Nanobody substitutions against the KH domain of ribosomal protein uS3

The nanobody covers a patch of helices, a connecting loop and a neighboring strand on the type-2 KH domain of small ribosomal subunit protein uS3 from Chlorobium chlorochromatii. All structures and binding outcomes here come from computation, not measurement.

Target sequence: IRNYVLARLKKERAGIARINIERTTKHVKINIYAARPGAVVGRKGEEINNLSQELSRIIGKEVKIDVVEVI

Starting nanobody: QVQLQESGGGLVMTGGSLRLSCAVSGRTSNVALVAWFRQAPGKEREFVSGMNWDDGSTYSADSVKDRFTISRDKTKNTVYLQMNSLKPEDTAVYYCAANLFNYRSGRYDSDAYAYWGQGTQVTVSS

Predicted starting complex, target first:
Amino acid sequence: IRNYVLARLKKERAGIARINIERTTKHVKINIYAARPGAVVGRKGEEINNLSQELSRIIGKEVKIDVVEVI
Amino acid sequence: QVQLQESGGGLVMTGGSLRLSCAVSGRTSNVALVAWFRQAPGKEREFVSGMNWDDGSTYSADSVKDRFTISRDKTKNTVYLQMNSLKPEDTAVYYCAANLFNYRSGRYDSDAYAYWGQGTQVTVSS
């Protein structure tokens, strides 16, 4: 999961500091910590919304993504 | 894809109340953030109130936080905006917006939302 997310995201442009993954029986939560979270989200959030749907299909569980600014 | 449909707009007197509904349909399992924006003629679209779908926490613009309440019905995938003590300056087209991710630092920014409804008109007369 982590490597898939990193491959899809423009990590150097966004300044991704870390990605935390938390799993339960019901869902997978992915916390993306970035210095420039707007670059992770993209215009109108299209890229990250597509990633959310893609991961849910691959994992077979509900996926929740948080994009968090780090200073 | 996610589709949003607003309803419940209309004409109401100053001091009155309305409840807006936003029905969320399509691929809804990953919905993380649902928010209301409004736009008066000749004005920029402004944030009104929003909700984190996972934990149910809410956030509202200061101008409405003691008059408007956002809530949800998870069984119907519907978000509500209860608007009380309405004023003429609340007159606007109200839009529902959603994302399949949470974005705390950008949740007030209309440019950060991917999915939008068509809007519902709210008119408050004096």

Numbering runs sequentially along each chain, without an antibody scheme. Binder position 30 is in CDR1, 54 in CDR2, and 99 to 115 in CDR3. Each mutant is built from and compared with the reference, the best design so far.

The first mutant combines Y103S, G106L and Y113F. Binder Tyr103 rests on target Pro37, Val41 and Val67, Gly106 has no steady partner, and Tyr113 grazes target Lys44. It is predicted to bind worse, and with no reliable placement on the target, the cause cannot be traced.

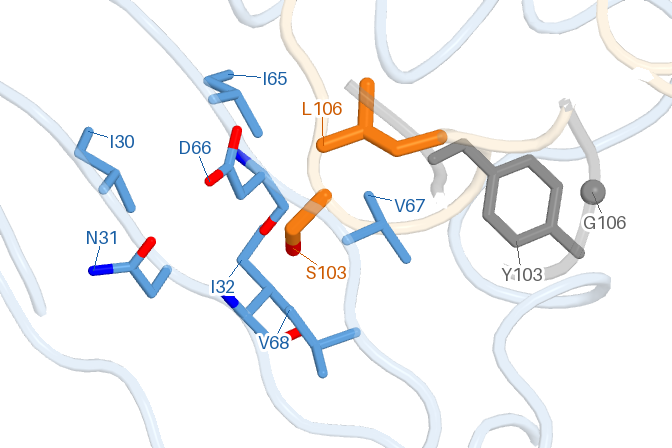
Y103S and G106L laid onto the reference pose near target Ile65, Asp66 and Val67, with old side chains gray, new ones orange and target residues blue. In every panel, a dashed line is a polar contact in that particular model; some don't hold up in repeat predictions, and the text doesn't count them.

Y103S is then paired with A112K and A114G. Binder Ala112 lightly touches target Val41, Lys44 and Gly45, while Ala114 makes a backbone hydrogen bond with Lys44. Predicted binding is far better, and this mutant becomes the reference. Lys112 lies against target Val41, Gly114 keeps the backbone bond, and Ser103 only brushes the surface. Binder Ser105 reaches target Pro37, while Asn102 stops leaning on target Asp66. Lysine's long hydrocarbon stem may suit the valine, but no substitution can be credited individually.

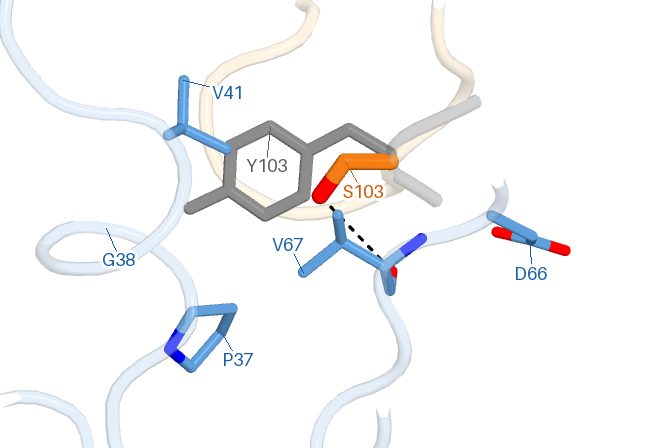
Y103S beside target Pro37, Val41 and Val67.

G106L alone adds a side chain where the binder has no steady contact. The mutant is predicted to bind better and is carried forward. Leu106 covers target Pro37, Gly38 and Val41, while binder Ser103 settles against target Val67 and Ser105 moves from Pro37 to Glu69. Leucine probably buries nonpolar surface that Tyr103 once covered. Y103S and G106L were both in the first mutant, so their value apparently depends on the surrounding sequence.

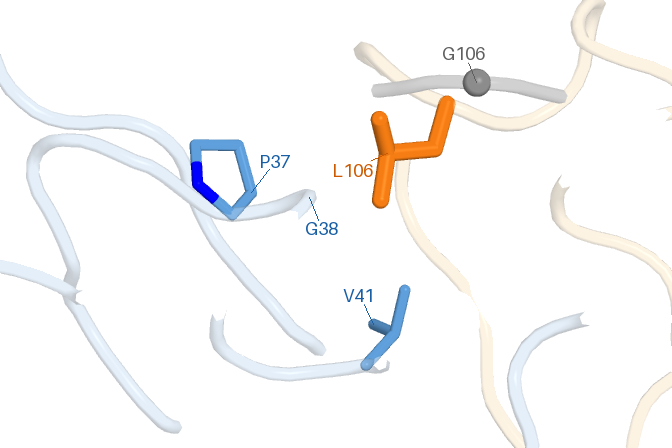
G106L with target Pro37, Gly38 and Val41.

N30S, N99A and L106R replace that leucine and two asparagines. Binder Asn30 hydrogen-bonds to target Ser52 and the Val63 backbone, and Asn99 to target Asn49. The prediction is far worse binding, with no dependable pose. Lost hydrogen bonds or a charge on the nonpolar patch could be responsible.

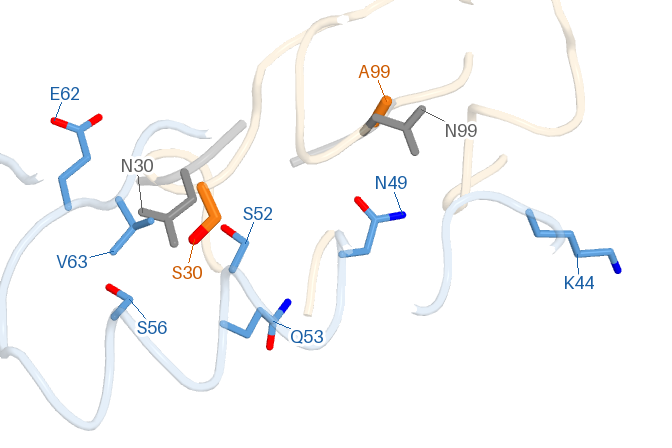
N30S and N99A laid onto the reference pose near target Asn49, Ser52 and Val63.

N30D changes only the binder amide that bonds to target Ser52 and Val63. This mutant is predicted to bind worse. Asp30 loses those bonds and merely skims target Ser56. Aspartate has nearly the same shape but cannot donate hydrogen bonds to backbone carbonyls, which likely explains the loss.

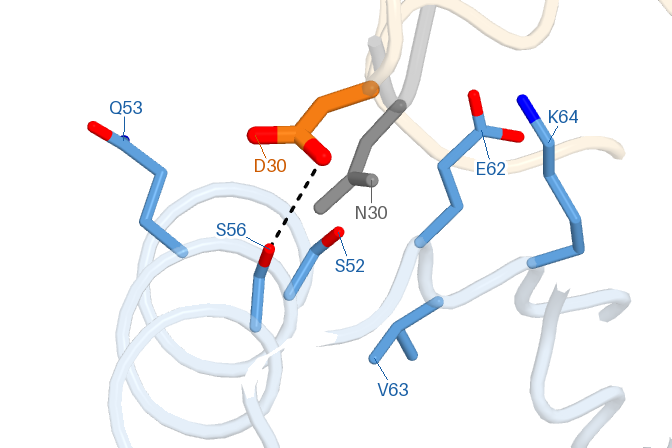
N30D among target Ser52, Ser56 and Val63.

N99Y, S105N and Y115D come together. Binder Asn99 bonds to target Asn49, Ser105 touches Glu69, and Tyr115 lies on Asn49 while hydrogen-bonding to Gln53. Binding is predicted to be far worse. The model finds no convincing complex, leaving each substitution's share unclear.

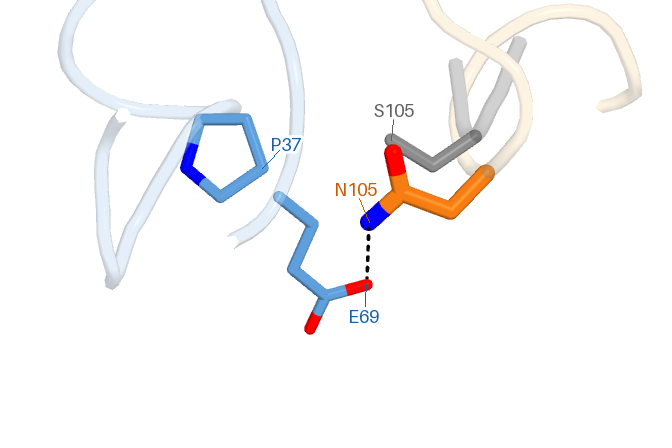
S105N near target Pro37 and Glu69.

Y115D by itself removes the binder's ring from target Asn49 and Gln53. It too is predicted to bind far worse. Asp115 finds no steady partner, and binder Asp54 loses its salt bridge to target Lys64. Aspartate is probably too short to replace either the ring or its hydroxyl, and this substitution could suffice to explain the preceding result.

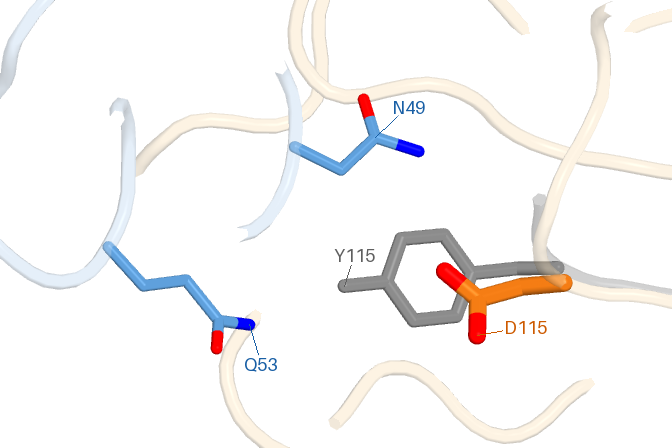
Y115D beside target Asn49 and Gln53.

N30W, D54L and F101V alter all three binder loops. Asn30 bonds to target Ser52 and Val63, binder Asp54 pairs with target Lys64, and Phe101 nestles among target Val41, Gly45, Ile48, Asn49 and Ile65. Far worse binding is predicted, without a trustworthy pose. Losing the amide, the charge or the ring could each contribute.

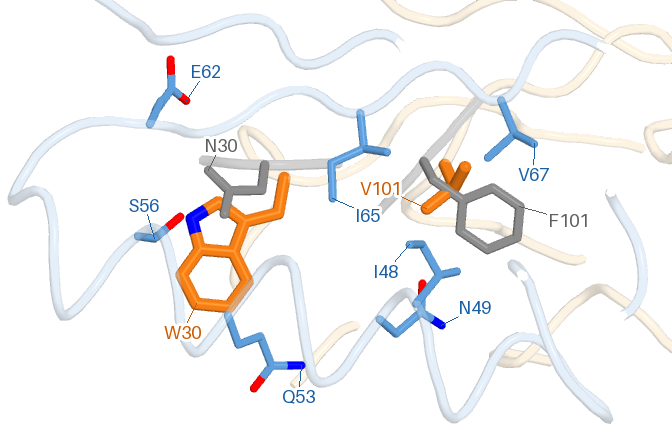
F101V and N30W with target Ile48, Asn49, Ser56 and Ile65.

F101Y adds just a hydroxyl to the binder ring in that largely nonpolar pocket. The mutant is predicted to bind worse. Tyr101 keeps target Val41, Ile48 and Ile65 but loses Gly45 and Asn49. Binder Ser29 gains a backbone hydrogen bond to target Lys64, while Lys112 leaves target Gly38. The pocket seems to accommodate the extra polar group poorly.

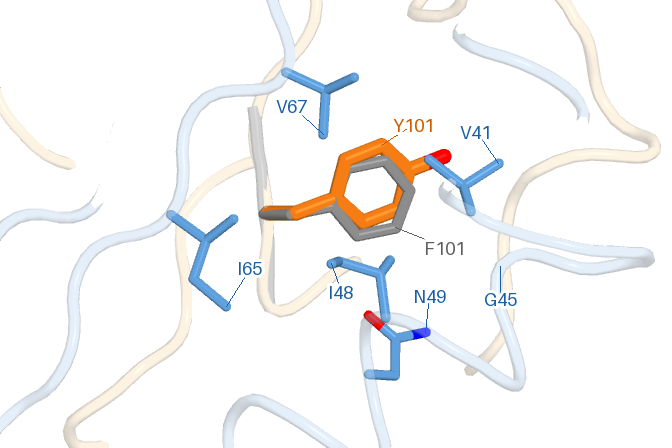
F101Y among target Val41, Gly45, Ile48, Asn49 and Ile65.

D54N, S105Y and G114W change the binder residues facing target Lys64, Glu69 and the Lys44 backbone, respectively. The combination is predicted to bind far worse, and its placement is uncertain. Asparagine cannot form the salt bridge, and tryptophan may crowd the close backbone approach, but neither explanation is tested separately.

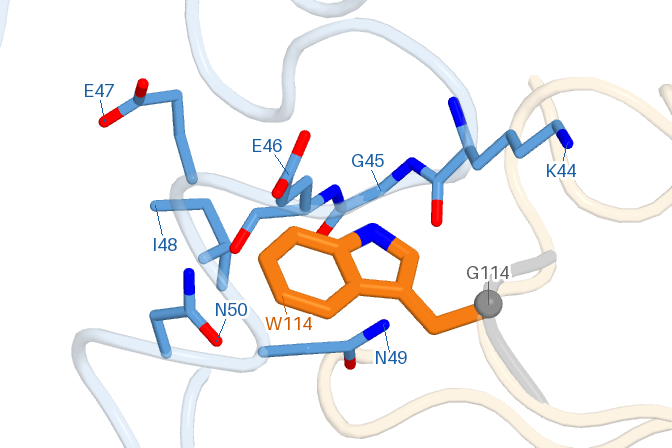
G114W laid onto the reference pose near target Lys44, Gly45 and Asn49.

F101N puts a small polar amide in place of the binder ring between target Val41, Ile48 and Ile65. Predicted binding is far worse, and no credible pose emerges. As the only substitution, it suggests that the interface depends on filling this pocket with nonpolar bulk.

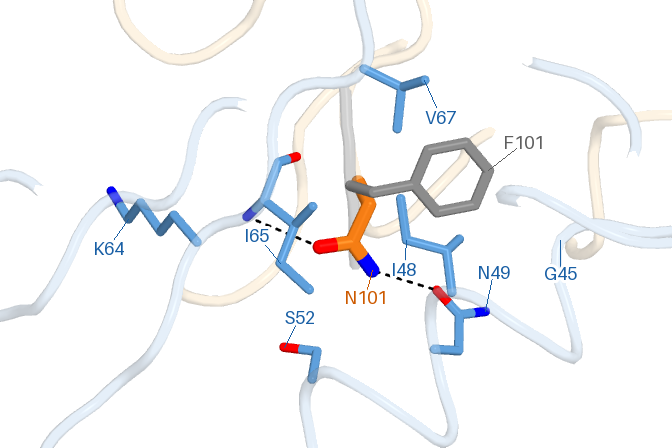
F101N near target Ile48, Asn49 and Ile65.

N102W, S110P and Y113F follow. Binder Asn102 pairs backbone to backbone with target Ile65 and Val67, Ser110 has no steady contact, and Tyr113 grazes target Lys44. This mutant is predicted to bind better and becomes the reference. Trp102 keeps the backbone bonds, Pro110 stays clear of the target, and Phe113 still only grazes Lys44, so the contacts do not explain the gain. Proline may stiffen the loop, though that is speculation.

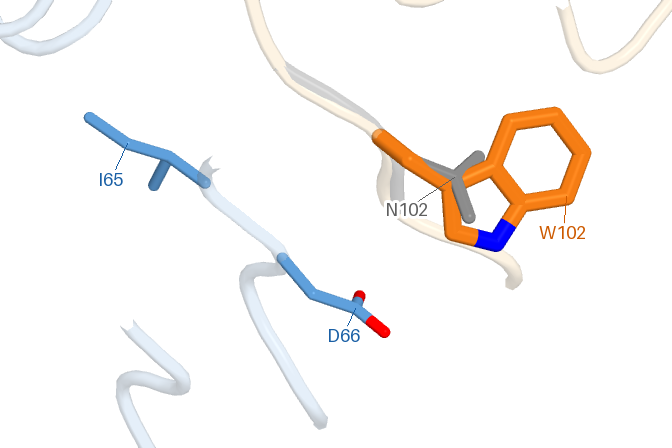
N102W beside target Ile65 and Asp66.

F101W, L106M and K112I change the binder side chains around target Val41. Phe101 fills the pocket, Leu106 also covers target Pro37 and Gly38, and Lys112 also touches Gly38. The result is far worse predicted binding. Trp101 hydrogen-bonds to target Asn49 but loses Gly45, neither Met106 nor Ile112 reaches Gly38, and binder Ser105 leaves target Glu69. Shape therefore seems to matter here as well as hydrophobicity.

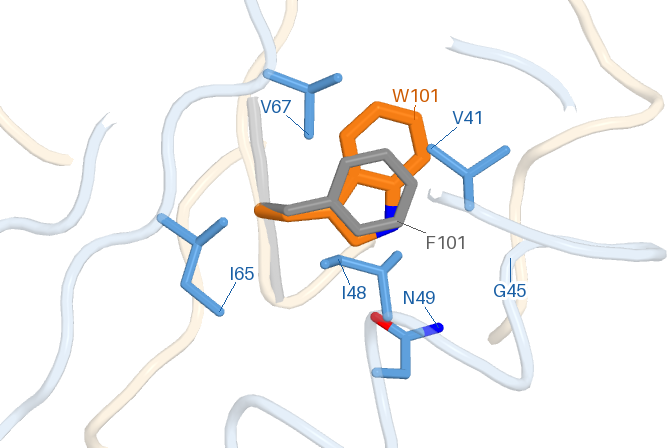
F101W among target Val41, Ile48, Asn49 and Ile65.

L100Y, F101L and F113N replace the pocket ring, the phenylalanine near target Lys44, and binder Leu100, which lies along target Asn49, Ser52 and Gln53 and hydrogen-bonds to the first two through its backbone. The mutant is predicted to bind far worse, in a shifted pose. Tyr100 moves onto target Val41, Lys44, Gly45 and Ile48, Leu101 slides toward Pro37 and Val67, and Asn113 touches only lightly. Binder Asn30 loses its bonds to the target backbone. The new ring may be competing for the pocket and pulling the loop out of register.

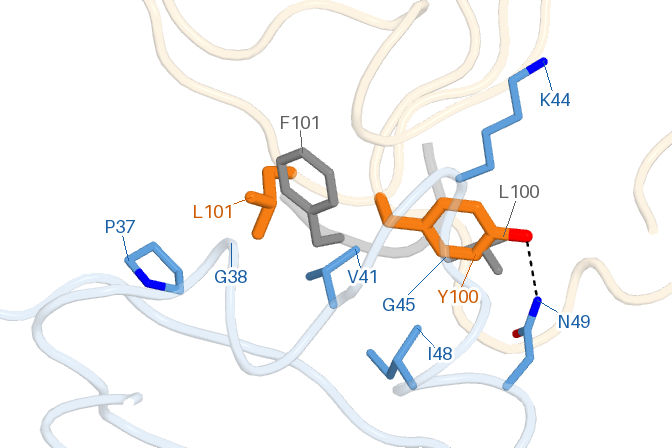
L100Y and F101L near target Pro37, Val41 and Ile48, with the reference laid onto the new pose.

N99D, L100P and D111Y affect the binder's hydrogen bonds to target Asn49 and Ser52 and the backbone bond from Asp111 to target Lys44. They are predicted to make binding far worse, with no well-defined complex. Proline lacks a backbone NH and restricts the loop, making it a plausible but unproven cause.

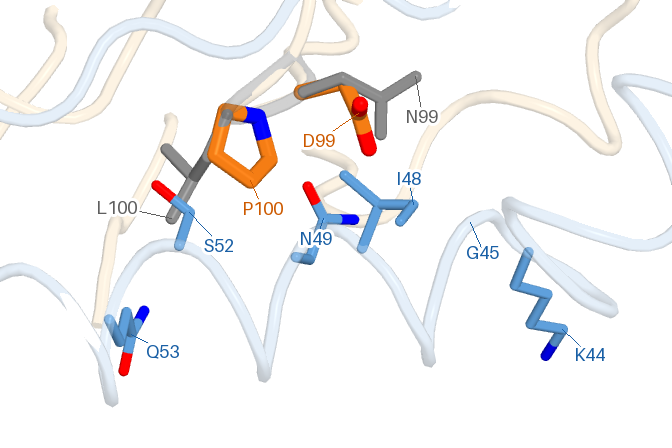
L100P and N99D laid onto the reference pose near target Asn49, Ser52 and Gln53.

L100T, W102N and S105K alter the binder leucine on the target helix, the tryptophan paired with the target strand, and the serine beside target Glu69. Again the prediction is far worse binding. Lys105 forms a salt bridge with Glu69 and Asn102 retains the backbone pairing, but Thr100 holds only target Asn49, giving up Ser52 and Gln53. An exposed salt bridge may be too little to offset the lost helix coverage or the tryptophan's removal.

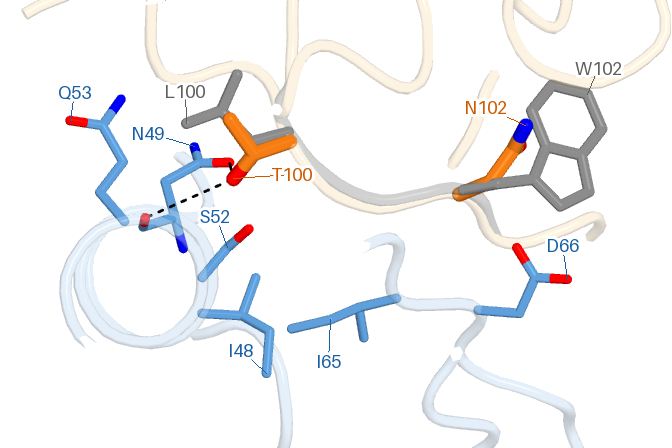
L100T and W102N with target Asn49, Ser52, Gln53 and Ile65.

N30I, N99H and F113L replace the binder amides bonded to target Ser52, Val63 and Asn49, along with the ring near target Lys44. This mutant is predicted to bind far worse and cannot be placed reliably. Isoleucine's side chain offers no hydrogen bonds, consistent with the N30D result, though the other substitutions may contribute.

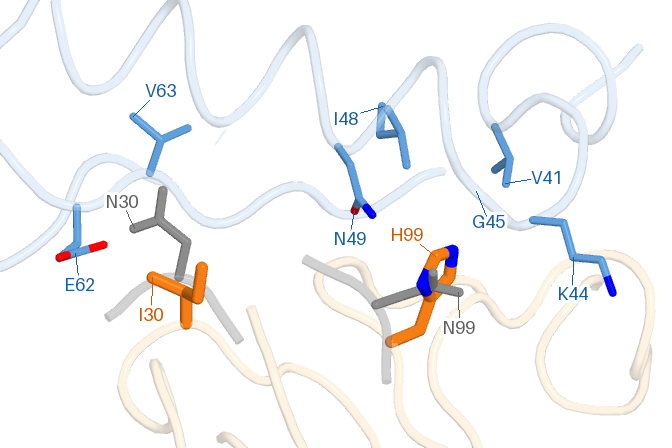
N30I and N99H with target Asn49, Glu62 and Val63.

The best design overall is the reference carrying N102W, Y103S, G106L, S110P, A112K, Y113F and A114G. It is predicted to bind far better than the starting nanobody, with a confidently modelled interface.

Final sequence: QVQLQESGGGLVMTGGSLRLSCAVSGRTSNVALVAWFRQAPGKEREFVSGMNWDDGSTYSADSVKDRFTISRDKTKNTVYLQMNSLKPEDTAVYYCAANLFWSRSLRYDPDKFGYWGQGTQVTVSS

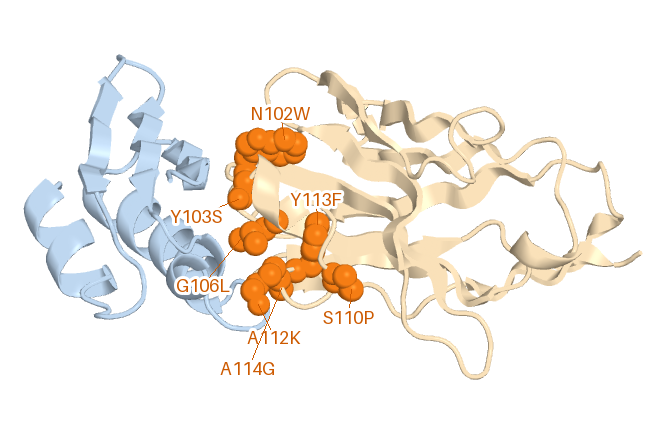
The final complex, with the target pale blue, the binder pale orange and side chains that differ from the start as orange spheres.

Against this target, the predictions favor phenylalanine at binder position 101 in the Val41, Ile48 and Ile65 pocket, and leucine at 106 over target Pro37, Gly38 and Val41 when accompanied by Ser103, Lys112 and Gly114. They also favor a hydrogen-bond-donating asparagine at 30 for target Ser52 and Val63, and tyrosine at 115 for target Asn49 and Gln53. The case for keeping binder Leu100 and Asn99 on the helix, and Asp54 opposite target Lys64, rests only on combined substitutions. Backbone bonds from binder 102 to the target strand, and from 111 and 114 to target Lys44, persist through every predicted improvement. The changes to avoid are polar or differently sized side chains at 101, aspartate at 30 or 115, and probably any that trade close packing for an exposed charge pair.